Target, KilA-N DNA-binding domain-containing protein (bacterial): MDIQAIQQIIFYVRGQRVILDFHLAELYEVETKILKQAVRRNIERFPDDFMFELTKDEINSLIHNIRSQSVIFNWPSITYTPFAFTEQGVAMLSSVLRSERAIKVNI
Binder, the starting nanobody: QVQLVESGGGVVQTGDSLMLSCTVSGHTERYNLTGWFRQTPRKQREFVAAISRTGGITIYGNSVKGRFTVSRDNAKNMVYLRMNSLKPEDTAVYFCAVGDVALLFNPEPNAYGYWGQGTQVTVSS

Predicted structure:
Amino acid sequence: MDIQAIQQIIFYVRGQRVILDFHLAELYEVETKILKQAVRRNIERFPDDFMFELTKDEINSLIHNIRSQSVIFNWPSITYTPFAFTEQGVAMLSSVLRSERAIKVNI
Amino acid sequence: QVQLVESGGGVVQTGDSLMLSCTVSGHTERYNLTGWFRQTPRKQREFVAAISRTGGITIYGNSVKGRFTVSRDNAKNMVYLRMNSLKPEDTAVYFCAVGDVALLFNPEPNAYGYWGQGTQVTVSS
Repeated sequence: MDIQAIQQIIFYVRGQRVILDFHLAELYEVETKILKQAVRRNIERFPDDFMFELTKDEINSLIHNIRSQSVIFNWPSITYTPFAFTEQGVAMLSSVLRSERAIKVNI
Repeated sequence: QVQLVESGGGVVQTGDSLMLSCTVSGHTERYNLTGWFRQTPRKQREFVAAISRTGGITIYGNSVKGRFTVSRDNAKNMVYLRMNSLKPEDTAVYFCAVGDVALLFNPEPNAYGYWGQGTQVTVSS
């Protein structure tokens, strides 16, 4: 039986489906630091139901659940509190990253 | 602007393996994911699998988890779908498409920007 590694990207936190900043950074092909700085520059576009910062307890619970469920998935080393993005937050993040890229690139 | 061409479809038997290929060309900078969908005459297009541009993130529909593997070779601009343990229920036209990150929450066909023409896979009993 071939067991395929299945990457968990969507998590449930505070009753919301979210994606974490380091996964979004990989998808957008930017450093997580750069992604988080773009969010902070545009913080007024990210109300609490778009994006929130995880607590350390929430991080620990997620790591525990992933290790108990994942067969082949290495959680990256996390020494900071990730930003979590809801579906609305991801849509806004896409818009923010696109417009900042357009400003830097003469189109 | 983006062109997608599928290949590798055919007629196989239950239990066989088959690999589909998708050539992705053009201006893909806006699209973070390449996905595979399939369609039967009676149903809307069903999400099968997706892969990030770097290949570091892969996602699978529930009906194909553990049987299908999506991969890519960026030097060749190719995305692959390896289908193992095929069943008659896998019979469909398979499409590749490009889309953005929003698809992770709701992998609906309407959110994909460009589609290929499709390739038929038929799995006999």
Every structure and every binding outcome described here is computed by a model; none has been measured.

Q: Suppose L104Y were introduced into the binder. What would happen to its binding?

A: It would probably weaken, by prediction, so the starting design remains the incumbent. Residues are numbered sequentially along each chain. Leu104 lies in CDR3 and packs against the target's Ile19. Tyr104 leaves Ile19 for the target's Ile6, Ile9 and Leu27, and the binder's Thr58 loses its backbone hydrogen bond to the target's Gln7. Perhaps the larger, partly polar ring suits this greasy spot less well than compact leucine.

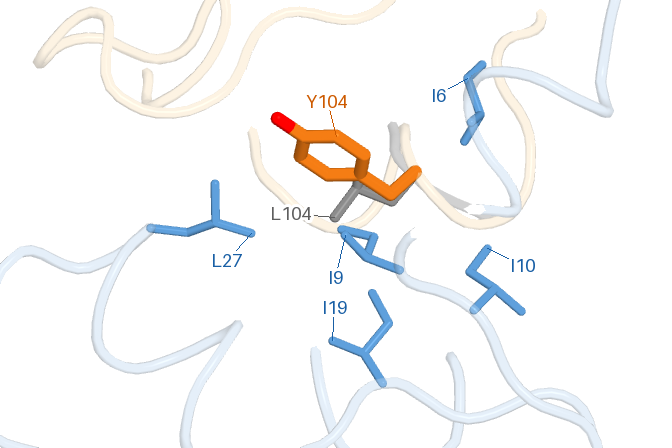
Close-up of L104Y, with the old side chain in gray, the new one in orange and the target's Ile6, Ile9, Ile10, Ile19 and Leu27 in blue. Only one of the repeated predictions is pictured each time, with dashes for its possible hydrogen bonds; the text goes by what most predictions agree on, which may be fewer bonds.

Q: True or false: with L104V and F105V together, the binder no longer binds the target as well as the incumbent.

A: True; it is predicted to bind less well, and the incumbent stays. These CDR3 neighbors both shrink. Val104 makes only slight contact with the target's Ile9, Ile10 and Arg17. Phe105 packs on the target's Ile10, Arg17, Val18, Ile19, Thr86, Glu87 and Val90; Val105 keeps just Arg17, Ile19 and Glu87, plus the backbone hydrogen bond to Arg17. The likely cost is lost hydrophobic surface, though the pair cannot show which change matters more.

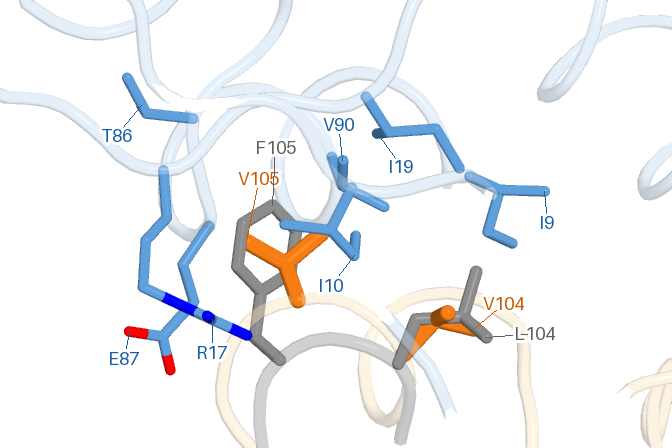
Close-up of L104V and F105V, with the target's Ile9, Ile10, Arg17, Ile19, Thr86, Glu87 and Val90.

Q: Is the pair I57L and L104Y expected to increase the affinity of the binder for the target?

A: No; a decrease is expected, and the incumbent is unchanged. In CDR2, Ile57 packs on the target's Gln7, Ile9, Glu26 and Leu27, and Leu57 keeps all but Gln7. Tyr104 swaps Ile19 for the target's Ile6 and Ile10. The whole binder shifts, its Leu33 gains packing on the target's Leu27, and Thr58 again loses its bond to Gln7. Since L104Y is also predicted to weaken binding alone, it may account for the drop; what I57L adds stays unclear.

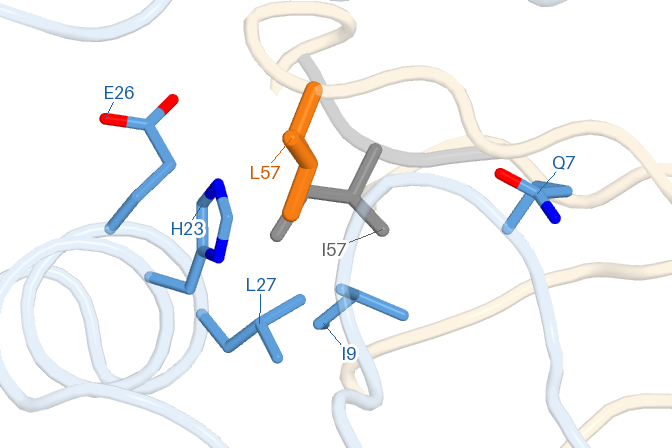
Close-up of I57L, with the target's Gln7, Ile9, His23, Glu26 and Leu27.

Q: If you have time, could you check for me whether R30G with N32G gives the target a stronger partner than the incumbent?

A: No, a weaker one, according to the prediction, so neither change is kept. Both positions are in CDR1. Arg30 has no steady contact with the target, and Gly30 only grazes its Arg98 and Arg101. Asn32 uses its side chain to hydrogen-bond the backbone of the target's Leu27. Glycine has no side chain to do this, which may explain the loss, though the pair is not separated. The binder's Asp100 gains a hydrogen bond to the target's Ser94, while Thr58 loses its bond to Gln7.

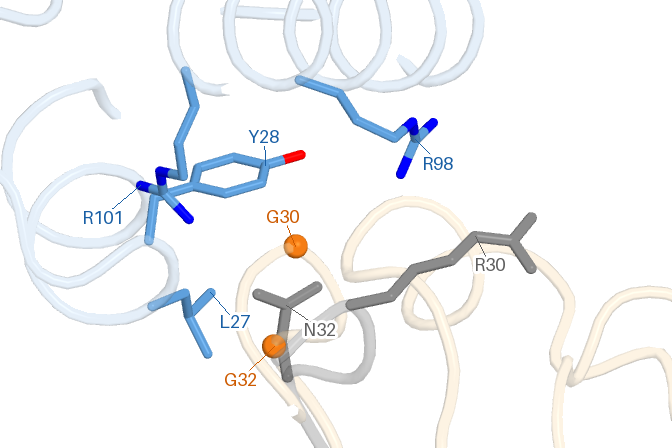
Close-up of R30G and N32G, with the target's Leu27, Tyr28, Arg98 and Arg101.

Q: If L33P and G56S were made together, would you call the result a stronger or weaker binder?

A: Weaker, and by a large margin, in the model's estimate; the incumbent stays. Leu33, in CDR1, lightly touches the target's Leu27, and Gly56, in CDR2, lightly touches Gln7 and Glu26. For the changed binder the model cannot settle on a reliable placement, so there are no new contacts to compare. Proline's rigid ring may disturb the CDR1 backbone, but the pair leaves that unproven.

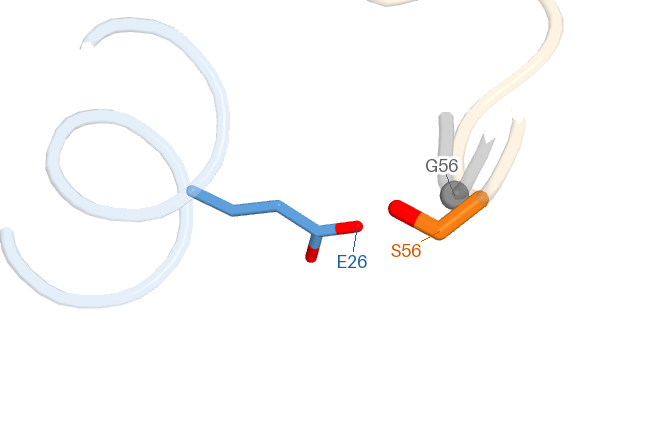
Close-up of G56S, the variant laid onto the earlier design's pose, with the target's Glu26.

Q: Suppose S52G were introduced into the binder. What would happen to its binding?

A: Probably little change at all, the model predicts, and the incumbent stays. Ser52 in CDR2 has only a slight contact with the target's Leu27, and so does Gly52. The serine side chain apparently contributes little here.

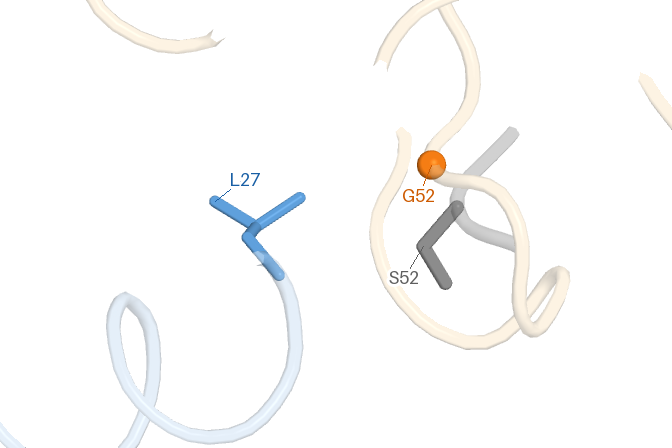
Close-up of S52G, with the target's Leu27.

Q: True or false: with L104W, the binder no longer binds the target as well as the incumbent.

A: True; weaker binding is predicted, and Leu104 is retained. Leucine packs on the target's Ile19, whereas Trp104 packs on Ile9 and Leu27 instead. As with tyrosine, a large aromatic ring finds other hydrophobic neighbors but gives up Ile19, so size may be the problem.

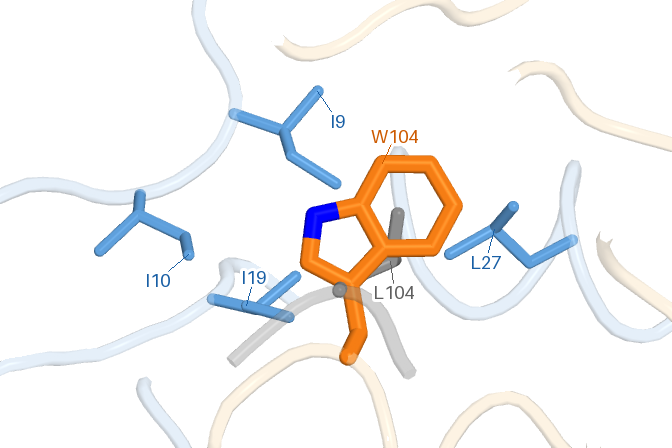
Close-up of L104W, with the target's Ile9, Ile10, Ile19 and Leu27.

Q: Is the pair I57Q and F105W expected to increase the affinity of the binder for the target?

A: No; a decrease is expected, and the incumbent holds. Gln57 still packs on the target's Glu26 and Leu27 but loses Gln7 and Ile9. Trp105 keeps the backbone hydrogen bond to Arg17 and all of phenylalanine's packing except Ile10. Elsewhere, Thr58 loses its bond to Gln7, and the binder's Asn106 loses its hydrogen bond to the target's Glu87. Polar glutamine may suit Ile9 poorly, but the two changes cannot be told apart.

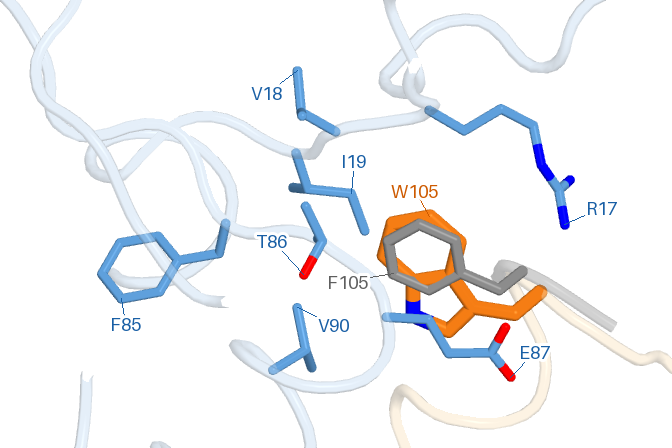
Close-up of F105W, with the target's Arg17, Val18, Ile19, Phe85, Thr86, Glu87 and Val90.

Q: If you have time, could you check for me whether N32H with F105H gives the target a stronger partner than the incumbent?

A: No, a weaker one is predicted, and the incumbent stays. His32 keeps the hydrogen bond to the backbone of Leu27, packs on the target's Leu27 and Tyr28, and hydrogen-bonds its Arg101. Asp100 of the binder also gains hydrogen bonds to the target's Tyr28 and Ser94. Against that, His105 packs only on Glu87 and Val90 and loses the backbone bond to Arg17, Thr58 loses its bond to Gln7, and the binder's Lys65 loses its packing on Ile6. Histidine is probably too polar to replace phenylalanine in this largely hydrophobic site, though the trial does not isolate it.

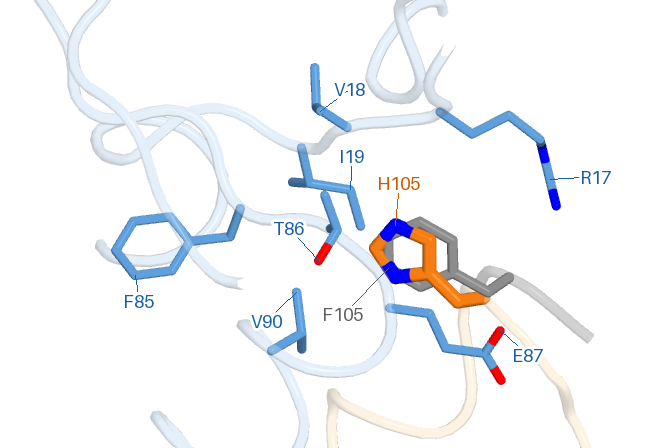
Close-up of F105H, with the target's Arg17, Val18, Ile19, Phe85, Thr86, Glu87 and Val90.

Q: If A102L were made, would you call the result a stronger or weaker binder?

A: Stronger, by prediction, and the design with Leu102 becomes the incumbent. Ala102, in CDR3, has no steady contact with the target. Leu102 packs on the target's Val90 and Ala91, and the binder's placement shifts. The longer hydrophobic side chain probably covers surface that alanine cannot reach.

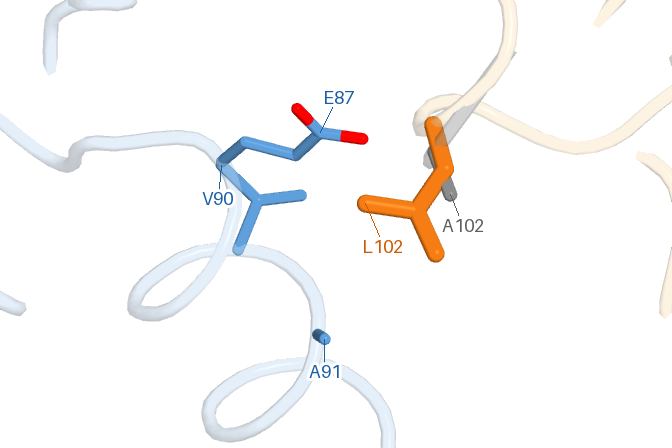
Close-up of A102L, with the target's Glu87, Val90 and Ala91.

Q: Suppose V101A were introduced into the binder. What would happen to its binding?

A: It would probably weaken, the model suggests, so Val101 stays. In the incumbent this CDR3 valine packs on the target's Leu27, Tyr28 and Val90. Ala101 makes only faint contact with Leu24, Leu27 and Val90. Losing hydrophobic bulk is the likely reason.

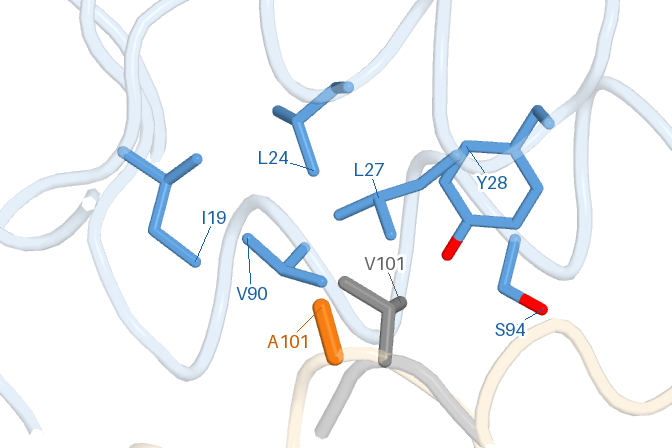
Close-up of V101A, with the target's Ile19, Leu24, Leu27, Tyr28, Val90 and Ser94.

Q: True or false: with N32Q and D100T together, the binder no longer binds the target as well as the incumbent.

A: False; it is predicted to bind better, and both changes are carried forward in a new incumbent. Asn32 hydrogen-bonds the backbone of the target's Leu27; Gln32 gives up that bond and packs on Leu27 and Tyr28. Position 100, in CDR3, has no steady contact before or after. Glutamine's extra length may help it cover the two target residues, but the share owed to D100T is unknown.

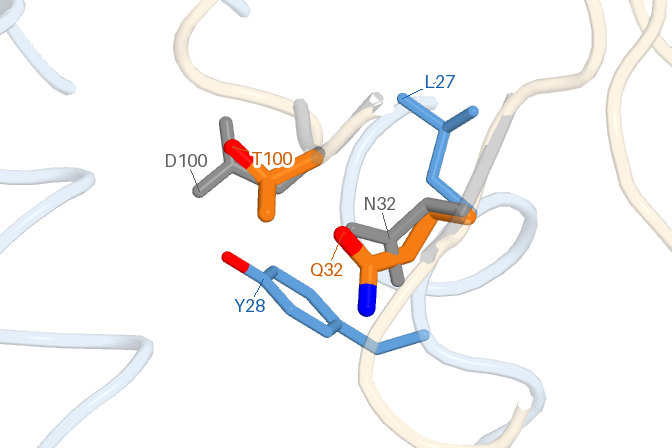
Close-up of N32Q and D100T, with the target's Leu27 and Tyr28.

Q: Is Q32H expected to increase the affinity of the binder for the target?

A: No; no change is expected, and Gln32 remains in the incumbent. His32 packs on the same Leu27 and Tyr28 and adds a side-chain hydrogen bond to the backbone of Leu27. The shared packing may be what counts, since the extra bond brings no predicted gain.

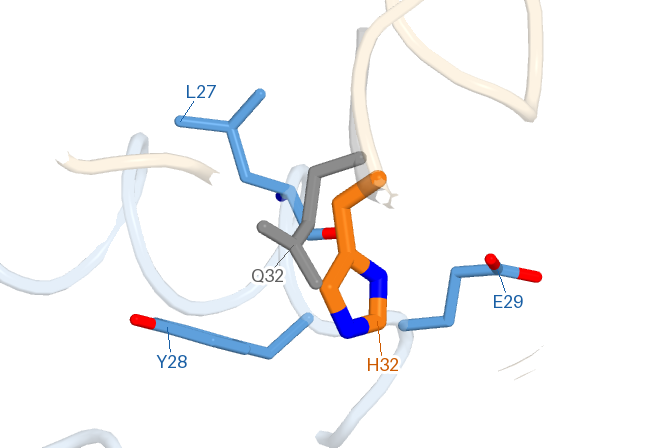
Close-up of Q32H, with the target's Leu27, Tyr28 and Glu29.

Q: If you have time, could you check for me whether L104V with F105V, now made in the newer background, gives the target a stronger partner than the incumbent?

A: No, a much weaker one is predicted, and the incumbent stays. Here Leu104 packs on the target's Ile9 and Ile19, and Phe105 has the same broad packing and backbone bond as in the starting design. With both valines, the model finds no dependable placement, so the new contacts cannot be read. Lost hydrophobic bulk is again the likely cause, shared between the two positions in unknown proportion.

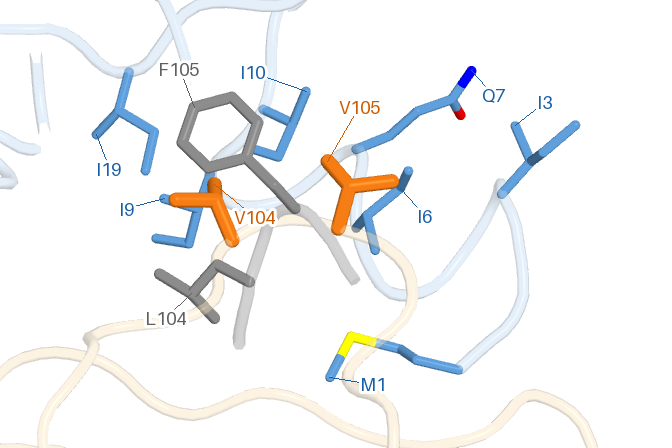
Close-up of L104V and F105V, the variant laid onto the earlier design's pose, with the target's Met1, Ile3, Ile6, Gln7, Ile9, Ile10 and Ile19.

Q: If I59V and F105Y were made together, would you call the result a stronger or weaker binder?

A: Neither; it is predicted to be comparable to before, and the incumbent is kept. In CDR2, Ile59 packs on the target's Ile9, while Val59 only brushes Gln7. Tyr105 retains all of phenylalanine's packing and the backbone bond to Arg17, and its side chain adds hydrogen bonds to the backbone of Ile19, Phe85 and Thr86. A small loss at 59 may offset a gain at 105, but the pair cannot confirm it.

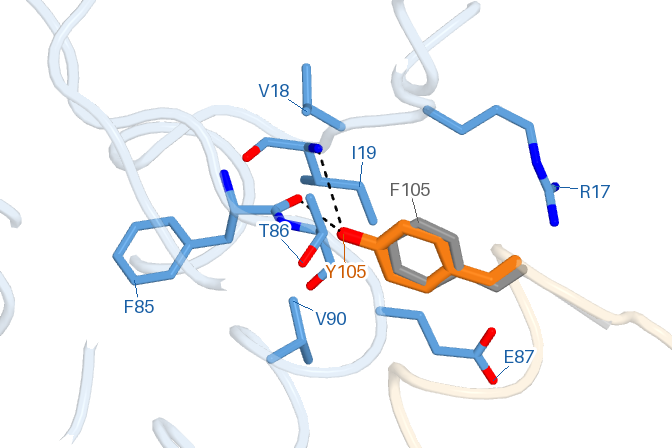
Close-up of F105Y, with the target's Arg17, Val18, Ile19, Phe85, Thr86, Glu87 and Val90.

Q: Suppose L103V and A111N were introduced into the binder. What would happen to its binding?

A: It would likely improve, by prediction, and both changes enter the incumbent. Both positions are in CDR3, and neither has a steady contact with the target before or after. The contacts therefore do not explain the gain.

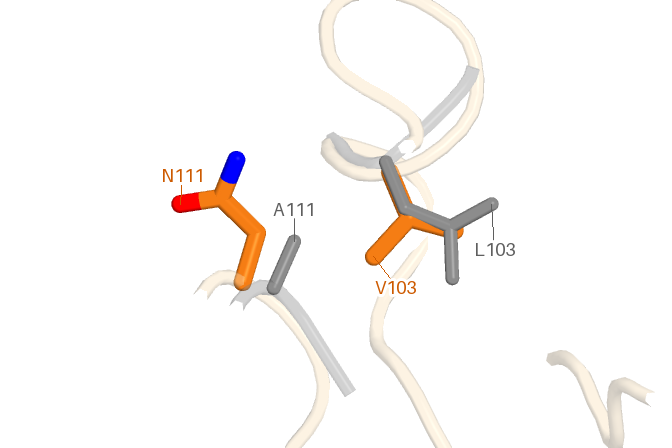
Close-up of L103V and A111N, where no target residue is close enough to be drawn.

Q: Which design is the overall best, and how does it differ from the start?

A: It is the last incumbent, carrying N32Q, D100T, A102L, L103V and A111N, and it is predicted to bind far better than the starting design.
Final design: QVQLVESGGGVVQTGDSLMLSCTVSGHTERYQLTGWFRQTPRKQREFVAAISRTGGITIYGNSVKGRFTVSRDNAKNMVYLRMNSLKPEDTAVYFCAVGTVLVLFNPEPNNYGYWGQGTQVTVSS

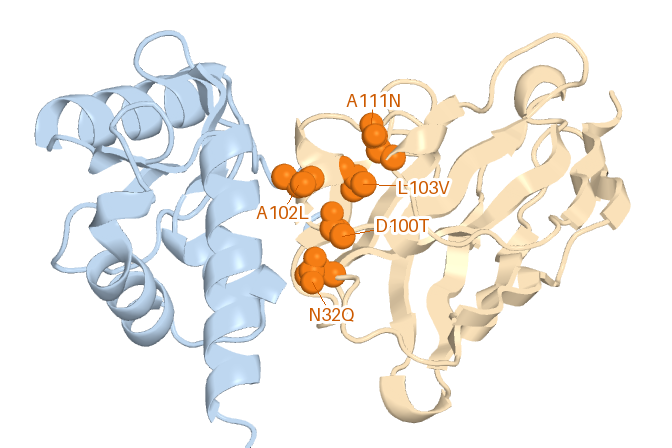
The whole final complex, with the target in pale blue, the binder in pale orange and the side chains that differ from the start as orange spheres.

Q: What does this target want from a binder?

A: The predictions favor a hydrophobic CDR3 supported by CDR1 and CDR2. At 105 they favor a large aromatic that fills the site around the target's Ile10, Arg17 to Ile19 and Thr86 to Val90: phenylalanine, or apparently tyrosine. Valine, histidine and tryptophan all fare worse there, though only in pairs. At 104 they favor leucine against Ile19; tyrosine and tryptophan each lose on their own, and valine loses alongside F105V. Valine is preferred to alanine at 101, and leucine to alanine at 102.

At 32, a side chain that packs on Leu27 and Tyr28 seems useful, with glutamine and histidine about equal in the later background; glycine there, paired with R30G, does worse. Isoleucine at 57 looks sensible, since leucine and glutamine appear only in losing pairs. Proline at 33 together with serine at 56 is best avoided, while 52 tolerates glycine. In the final model, Arg53 forms a salt bridge with the target's Glu29, and Asn106 hydrogen-bonds Glu87. Neither residue is ever changed, so keeping them is prudent rather than proven.